Scientist: The target is a bacterial RelE-family toxin from a toxin-antitoxin system, with this sequence: MAIRSFLHPGLERFARTGDTSGIVAQHAPKLNQLLAQLSFSGGSSLHLKQVPGFHSVKLKFQTELYAVKVNASWRLIFRIENGEICDLDYVQYH

The starting binder is a nanobody, numbered sequentially along its chain rather than by an antibody scheme: EVQLVESGGGLVQTGDSLRLSCAASGSKERLYLMAWFRQAPGKQRELVARVTAGGSAKYADFAKVRFTISRDTAKQTVYLQMSSLRPEDTAVYYCAVSTLDDGYWGQGTQVTVSS

Backbone model:
Amino acid sequence: MAIRSFLHPGLERFARTGDTSGIVAQHAPKLNQLLAQLSFSGGSSLHLKQVPGFHSVKLKFQTELYAVKVNASWRLIFRIENGEICDLDYVQYH
Amino acid sequence: EVQLVESGGGLVQTGDSLRLSCAASGSKERLYLMAWFRQAPGKQRELVARVTAGGSAKYADFAKVRFTISRDTAKQTVYLQMSSLRPEDTAVYYCAVSTLDDGYWGQGTQVTVSS
């Protein structure tokens, strides 16, 4: 199962080509690992629970997102739709 | 902080259409959700429709056929196209948006549908 869509152009370019210019370059090994894990799991909670820091994130107005940890301050954020990872974003928490 | 300005409300007749607009400004973060809620006199505020940053829309049952939500990411604007309006659609319509951590409400725009 592939990741269906990205919100973050730099992460998308990295995922397609290995170009690190749109990400924090030192995150590249971890991002490769996470992208592979998400591509394998899709929206399966059984598999996603094995990804470090996987949890749900409730937005204020009834929409649920999911997160996995890149490091202490960075996350991948996404939705799950029809068993696929959607709207994958790459954000820094403060 | 995010500022929200709704427009497009008014007084119309049963069967008419209206398009509500809500422009968001001031956000440094992605708006993961933009939504419309409504509140009729004496009722609780209820979701009408919401659209995600990726463009996925969901509707309350009463809105599924007659209303369409959309967003223009470049303008940070969300719209609600309402058609075949009925008197029970009379309410204040509120725009709402969410960053990852925070939610924001507009001031509301009145929609009144006469029989």
């Amino acid at each position: 199962m592939a990741i269906r869509s990205f919100l973050h152009p730099g992460l998308e370019r990295f995922a397609r080509t290995g170009d690190t210019s749109g990400i924090v370059a030192q995150h590249a090994p971890k991002l490769n690992q996470l992208l592979a894990q998400l591509s394998f799991s899709g929206g399966s909670s059984l598999h996603l629970k094995q990804v470090p820091g996987f949890h749900s994130v409730k937005l204020k107005f009834q929409t649920e997102l999911y997160a996995v940890k890149v490091n202490a301050s960075w996350r991948l954020i996404f939705r799950i739709e029809n068993g696929e990872i959607c709207d994958l974003d790459y954000v820094q928490y403060h | 902080e995010v500022q929200l300005v709704e427009s497009g409300g008014g007084l119309v007749q049963t069967g008419d259409s209206l398009r509500l607009s809500c422009a968001a400004s001031g956000s440094k973060e992605r708006l993961y959700l933009m939504a419309w809620f409504r509140q009729a006199p004496g009722k609780q505020r209820e979701l009408v429709a919401r659209v995600t940053a990726g463009g996925s829309a969901k509707y309350a049952d009463f809105a599924k056929v007659r209303f369409t939500i959309s967003r223009d990411t470049a303008k940070q604007t969300v719209y609600l196209q309402m058609s075949s309006l009925r008197p029970e659609d009379t309410a204040v319509y509120y725009c709402a948006v969410s960053t990852l951590d925070d939610g924001y409400w507009g001031q509301g725009t009145q929609v009144t549908v006469s029989s």

What does the site look like?

Colleague: It spans several strands and neighboring loops. The target's F61 sits among binder residues L33, F37, A96, S98 and W105. The binder's CDR1 reaches target L7, L65 and D89, its CDR2 meets L7 and R79, and its CDR3 also touches I77 and Y93. All structures and outcomes here are computed, with no measured affinities behind them. Each design modifies the current lead, initially the starting binder.

Scientist: Would the G54Q+D101E variant be predicted to bind less well than the current lead?

Colleague: Yes, far less well. In CDR2, G54 only grazes target L7 and D87, while glutamine rests against both and hydrogen-bonds to the target's F6 backbone. Position 101 in CDR3 skims target K60 with either acid. The binder's CDR1 contacts shuffle slightly, but nothing clearly explains the drop, and neither replacement can be singled out.

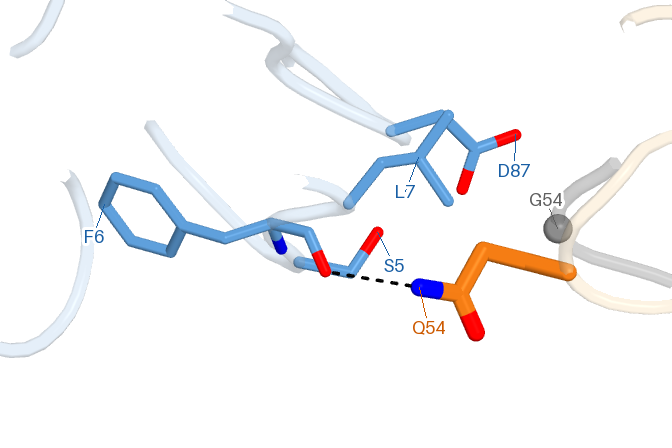
G54Q near target F6, L7 and D87, with the old side chain gray, the new one orange and target residues blue. Here and below, any dashes link polar atoms that lie close in one sampled model; a bond that most other predictions lack is treated as absent in the text.

Scientist: Were the binder to carry L100I, how would it fare?

Colleague: Likely on par with the current lead, which stays. This CDR3 leucine lies against target I77 and Y93; isoleucine keeps I77 and trades Y93 for V57. The hydrophobic patch seems to accept either shape.

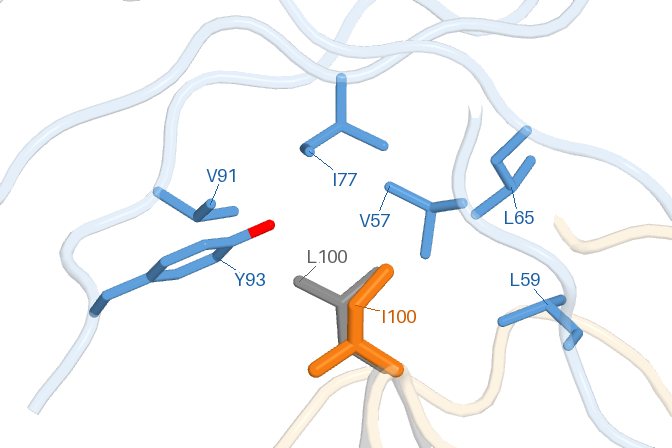
L100I with target V57, I77 and Y93.

Scientist: Does the D101Y variant lose predicted affinity?

Colleague: Yes, a great deal. The aspartate only brushes target K60, yet with tyrosine no reliable binding arrangement emerges. So light a contact doesn't explain this; perhaps the CDR3 loop needs the aspartate's charge or small size.

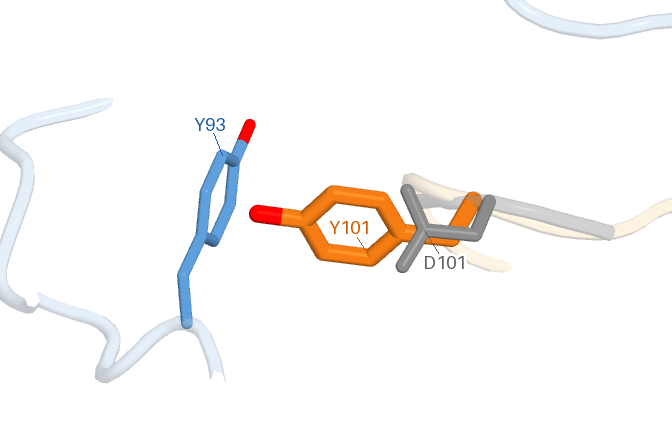
D101Y overlaid on the earlier pose, with target Y93.

Scientist: Would S98F+Y104R be expected to weaken binding?

Colleague: Yes, severely. In CDR3, S98 lies against target F61 and Y104 just reaches it. After the replacements, the binder has no dependable placement. Phenylalanine may crowd the target loop, or arginine may be unwelcome near target K60; the pair doesn't distinguish these.

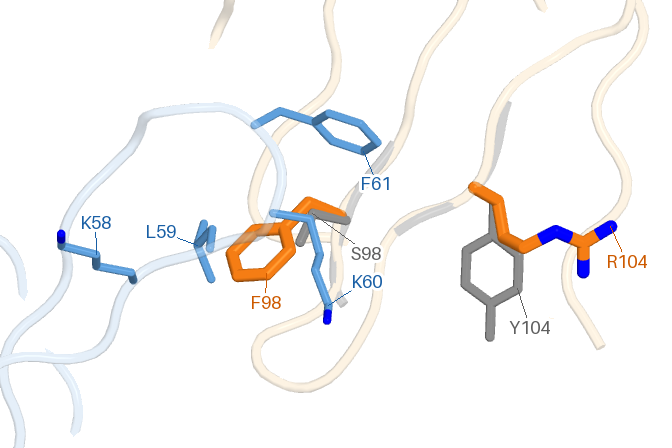
S98F+Y104R overlaid on the earlier pose, with target L59, K60 and F61.

Scientist: How would the binder fare with S98N?

Colleague: Likely better, and it becomes the current lead. Asparagine keeps serine's contact with target F61, adds L59 and hydrogen-bonds to the F61 backbone, though binder L33 loses touch with F61. A slightly longer polar side chain appears to reach backbone that serine cannot.

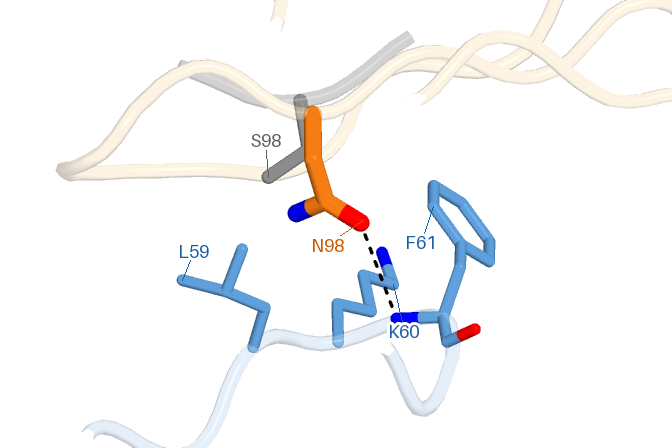
S98N beside target L59, K60 and F61.

Scientist: Does R30Q cost any affinity in the prediction?

Colleague: Yes, a large amount. This CDR1 arginine forms a salt bridge with target D89, leans on L7 and hydrogen-bonds to the L7 backbone. Glutamine is shorter and uncharged, so it cannot make that salt bridge, which may be why no convincing complex forms.

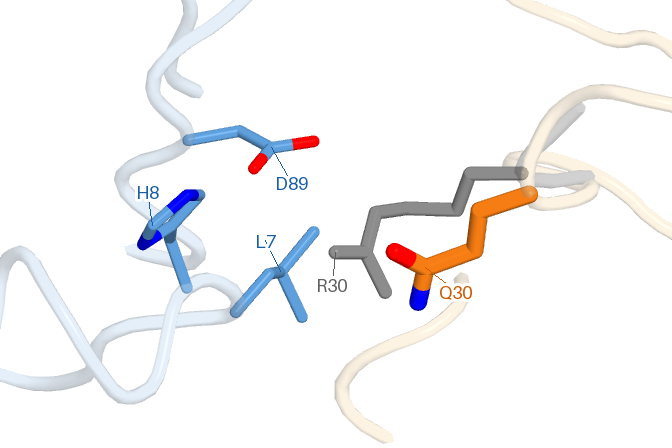
R30Q overlaid on the earlier pose, with target L7, H8 and D89.

Scientist: Would A53L+N98Y be predicted to bind less well than the current lead?

Colleague: Yes, much less well. A53 in CDR2 sits against target L7, and N98 holds the backbone of target F61. With both enlarged, the binder's position becomes uncertain. Either could cause crowding, and tyrosine also removes the amide behind that hydrogen bond.

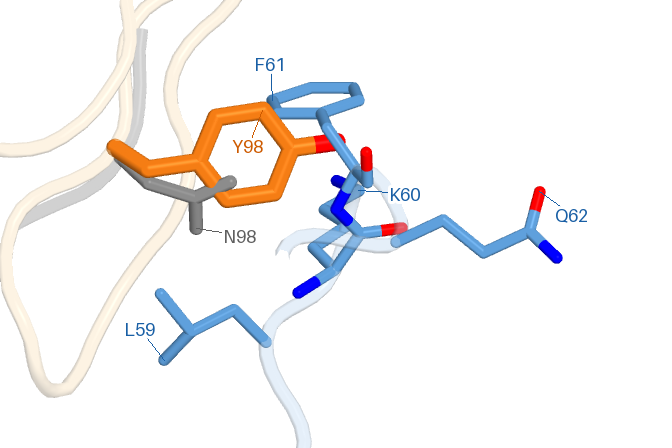
N98Y overlaid on the earlier pose, with target L59, K60, F61 and Q62.

Scientist: Were the binder to carry Y32H+G103Y, how would it compare?

Colleague: Likely far worse. Y32 in CDR1 contacts target L65 and hydrogen-bonds to D89, while G103 in CDR3 skims target K60 and F61. The variant finds no trustworthy fit. Histidine may fall short of D89, or tyrosine may not fit where glycine does.

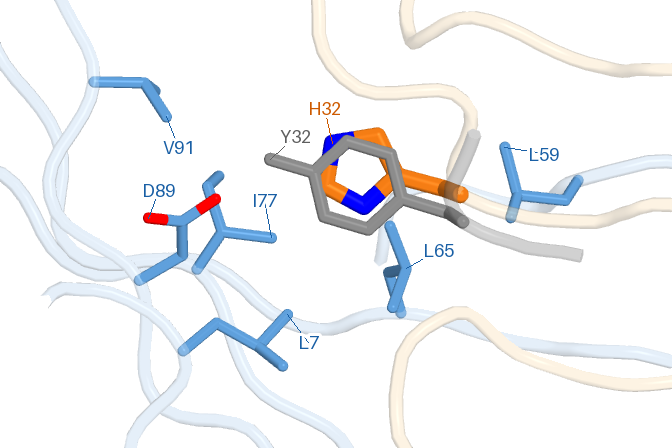
Y32H with target L7, L65 and D89.

Scientist: Does the N98Y+G103A variant lose predicted affinity?

Colleague: Yes, heavily. Y98 still touches target F61, but the backbone hydrogen bond and the L59 contact are gone. A103 makes no lasting contact, and the whole binder shifts. Both designs with Y98 suggest that a ring substitutes poorly for the amide, though each includes another replacement.

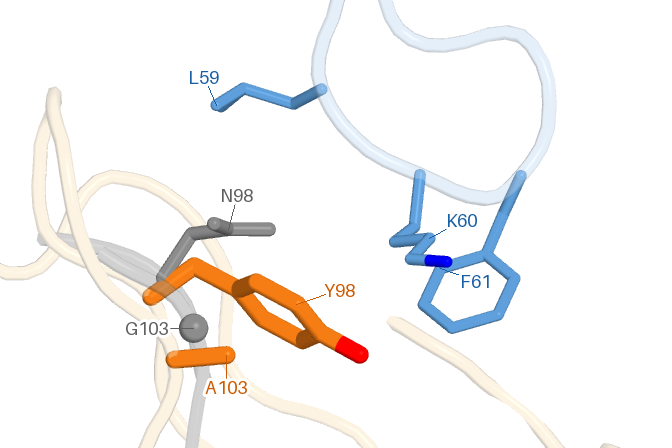
N98Y+G103A near target L59, K60 and F61.

Scientist: Would R30N be expected to bind less well?

Colleague: Yes, by a wide margin. As with glutamine, no reliable complex remains once arginine's hold on target L7 and D89 is removed. Neither neutral amide stands in for it, suggesting that this position needs positive charge, length or both.

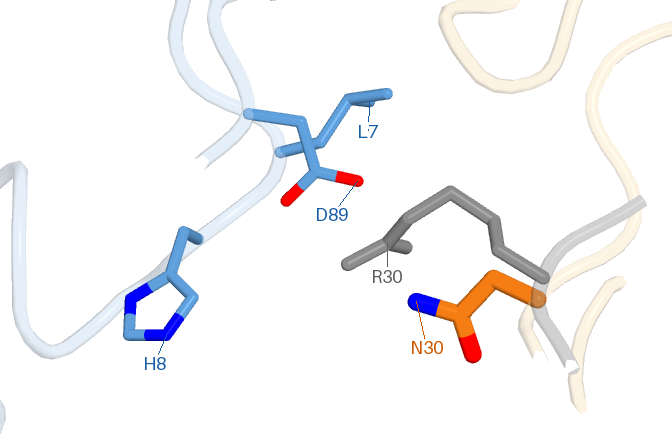
R30N overlaid on the earlier pose, with target L7, H8 and D89.

Scientist: How would T52E+G103F fare against the current lead?

Colleague: Likely much worse. In CDR2, E52 keeps threonine's contact with target R79 and adds a hydrogen bond to target T63, while F103 presses on target K60 and F61. However, binder L33 loses T63, A96 loses F61, and N98 loses its backbone hydrogen bond. The new contacts may displace more useful ones, though either replacement could be responsible.

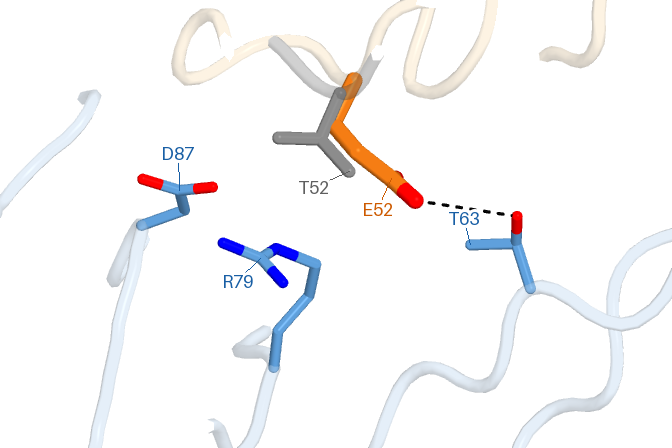
T52E with target T63, R79 and D87.

Scientist: Is R50S+T99I predicted to lose affinity?

Colleague: Yes, plainly. R50 in CDR2 sits close to the like-charged target R79, and serine removes that pairing without making a stable contact. Position 99 in CDR3 only grazes target L59 either way, and binder L33 regains F61. These contacts don't account for the loss, but removing an apparent repulsion evidently guarantees nothing.

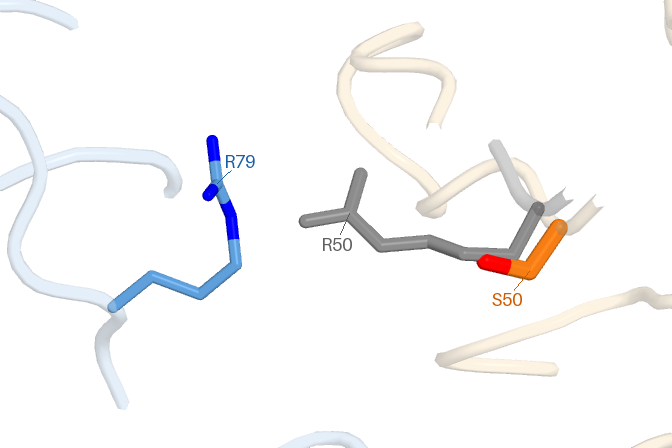
R50S near target R79.

Scientist: Would E29R+N98D be predicted to bind less well than the current lead?

Colleague: No, it would bind better, and both replacements carry forward. D98 keeps the contacts with target L59 and F61 and now hydrogen-bonds to the backbone of K60, F61 and Q62. A carboxylate is well suited to accepting bonds from a loop's backbone NH groups. Binder L33 trades target T63 for F61 and Q62, and binder K58 gains a salt bridge with target E64. In CDR1, position 29 goes from no stable contact to brushing target Q92 and H94. The contacts point toward D98, but its share isn't isolated.

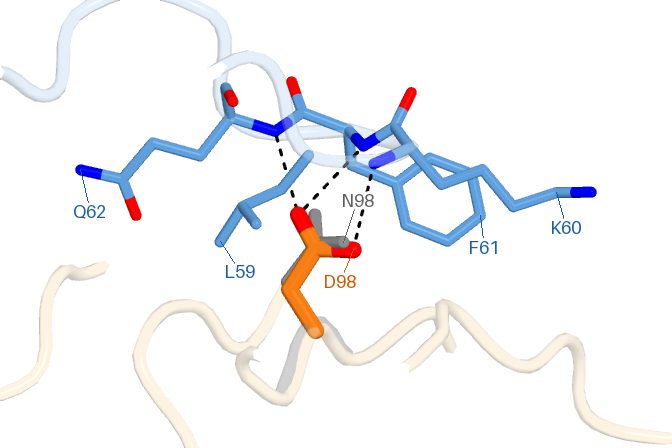
N98D with target L59, K60, F61 and Q62.

Scientist: Were the binder to carry A96H, how would it fare?

Colleague: Likely far worse. Histidine at this CDR3 position still touches target F61, and binder Y32 gains target I77. But binder L33 and D98 lose their respective contact and hydrogen bond with F61, and the salt bridge to target E64 disappears. The larger, polar ring probably disturbs how the target loop is seated.

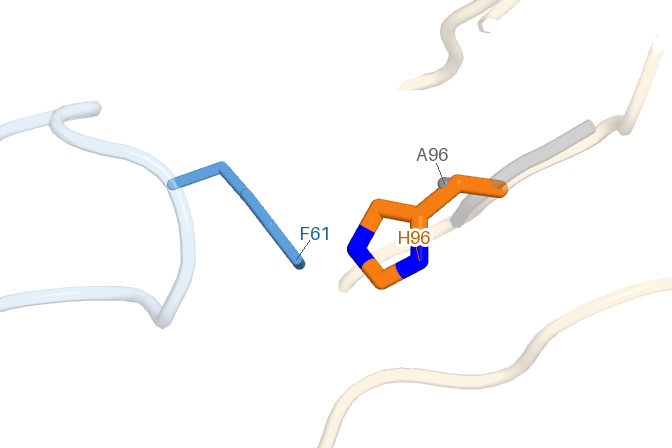
A96H beside target F61.

Scientist: Does the D98Y variant lose predicted affinity?

Colleague: Yes, sharply, and no credible placement remains. Tyrosine is the only replacement this time, so the loss belongs to position 98. It presumably cannot reproduce aspartate's compact grip on the target backbone from K60 to Q62, consistent with the earlier aromatic variants here.

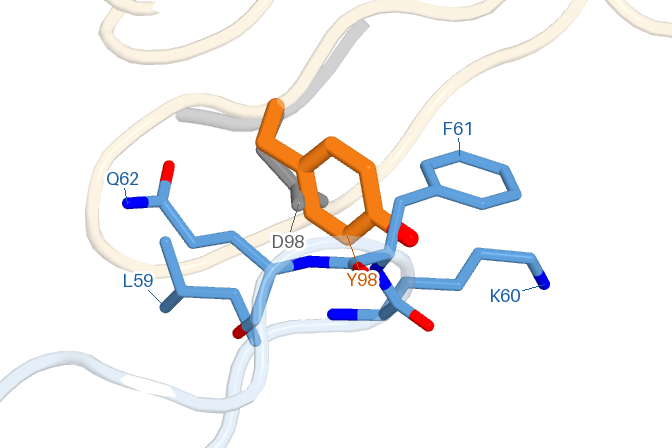
D98Y overlaid on the earlier pose, with target L59, K60, F61 and Q62.

Scientist: Would Y32W+G54N be expected to weaken binding?

Colleague: Yes, greatly. Y32 contacts target L59 and L65 and hydrogen-bonds to D89. Tryptophan spreads over target L7, L65, I77, D87 and D89, but gives up that bond and L59. N54 gains a hydrogen bond to target D87, while binder L100 loses target Y93. Broader contact may not make up for the tyrosine hydroxyl, or position 54 may need glycine; neither is tested alone.

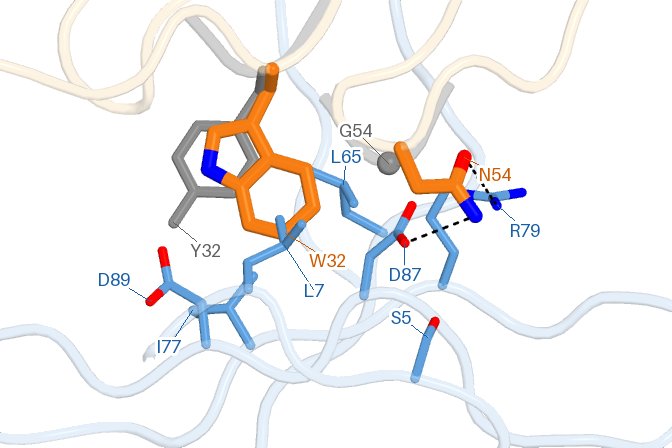
Y32W+G54N with target L7, L65, I77, D87 and D89.

Scientist: How would the binder fare with A96V?

Colleague: Likely on par, so the current lead stays. Valine touches target F61 as alanine does. Binder Y32 gains packing against target D89, while L33 loses F61 and L100 loses Y93. Unlike histidine, this modest nonpolar side chain preserves D98's hydrogen bonds and the salt bridge to target E64, which may explain why it is tolerated.

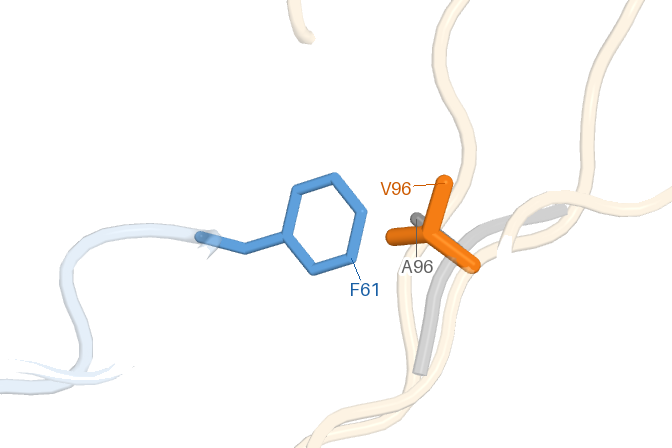
A96V beside target F61.

Scientist: Which design comes out best overall?

Colleague: The one carrying E29R+S98D relative to the start, reached by way of N98. It is predicted to bind far better than the starting binder, with a confidently modelled interface. Its sequence is: EVQLVESGGGLVQTGDSLRLSCAASGSKRRLYLMAWFRQAPGKQRELVARVTAGGSAKYADFAKVRFTISRDTAKQTVYLQMSSLRPEDTAVYYCAVDTLDDGYWGQGTQVTVSS

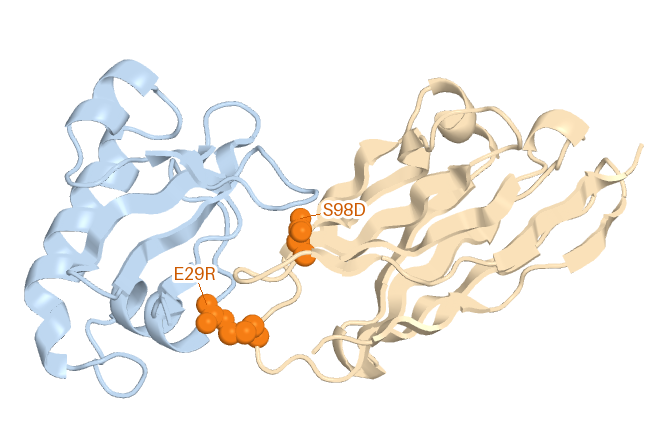
The whole final complex, with the target pale blue, the binder pale orange and side chains that differ from the start as orange spheres.

Scientist: So what does this target want from a binder?

Colleague: The predictions favor a compact hydrogen-bonding residue at binder position 98, facing the target backbone from K60 to Q62. Asparagine improves on serine, and aspartate, alongside R29, does best. They favor nonpolar surroundings for target F61, supplied by binder L33, F37, W105 and a small residue at 96, either alanine or valine.

Across the site, they favor binder R30 for its hold on target D89 and L7. Binder Y32 also bonds to D89 and seems worth keeping, though it is only replaced in pairs. Leucine or isoleucine at binder position 100 suits the patch around target I77, and the best design adds a salt bridge from binder K58 to target E64.

The predictions disfavor aromatic residues at 98, histidine at 96, tyrosine at 101 and neutral amides at 30. Every design replacing binder G54 or G103 also fares poorly, although always with a second replacement present. Extra contacts are not enough in these models, especially when they come at the expense of the hydrogen bonds to target D89 or the F61 loop.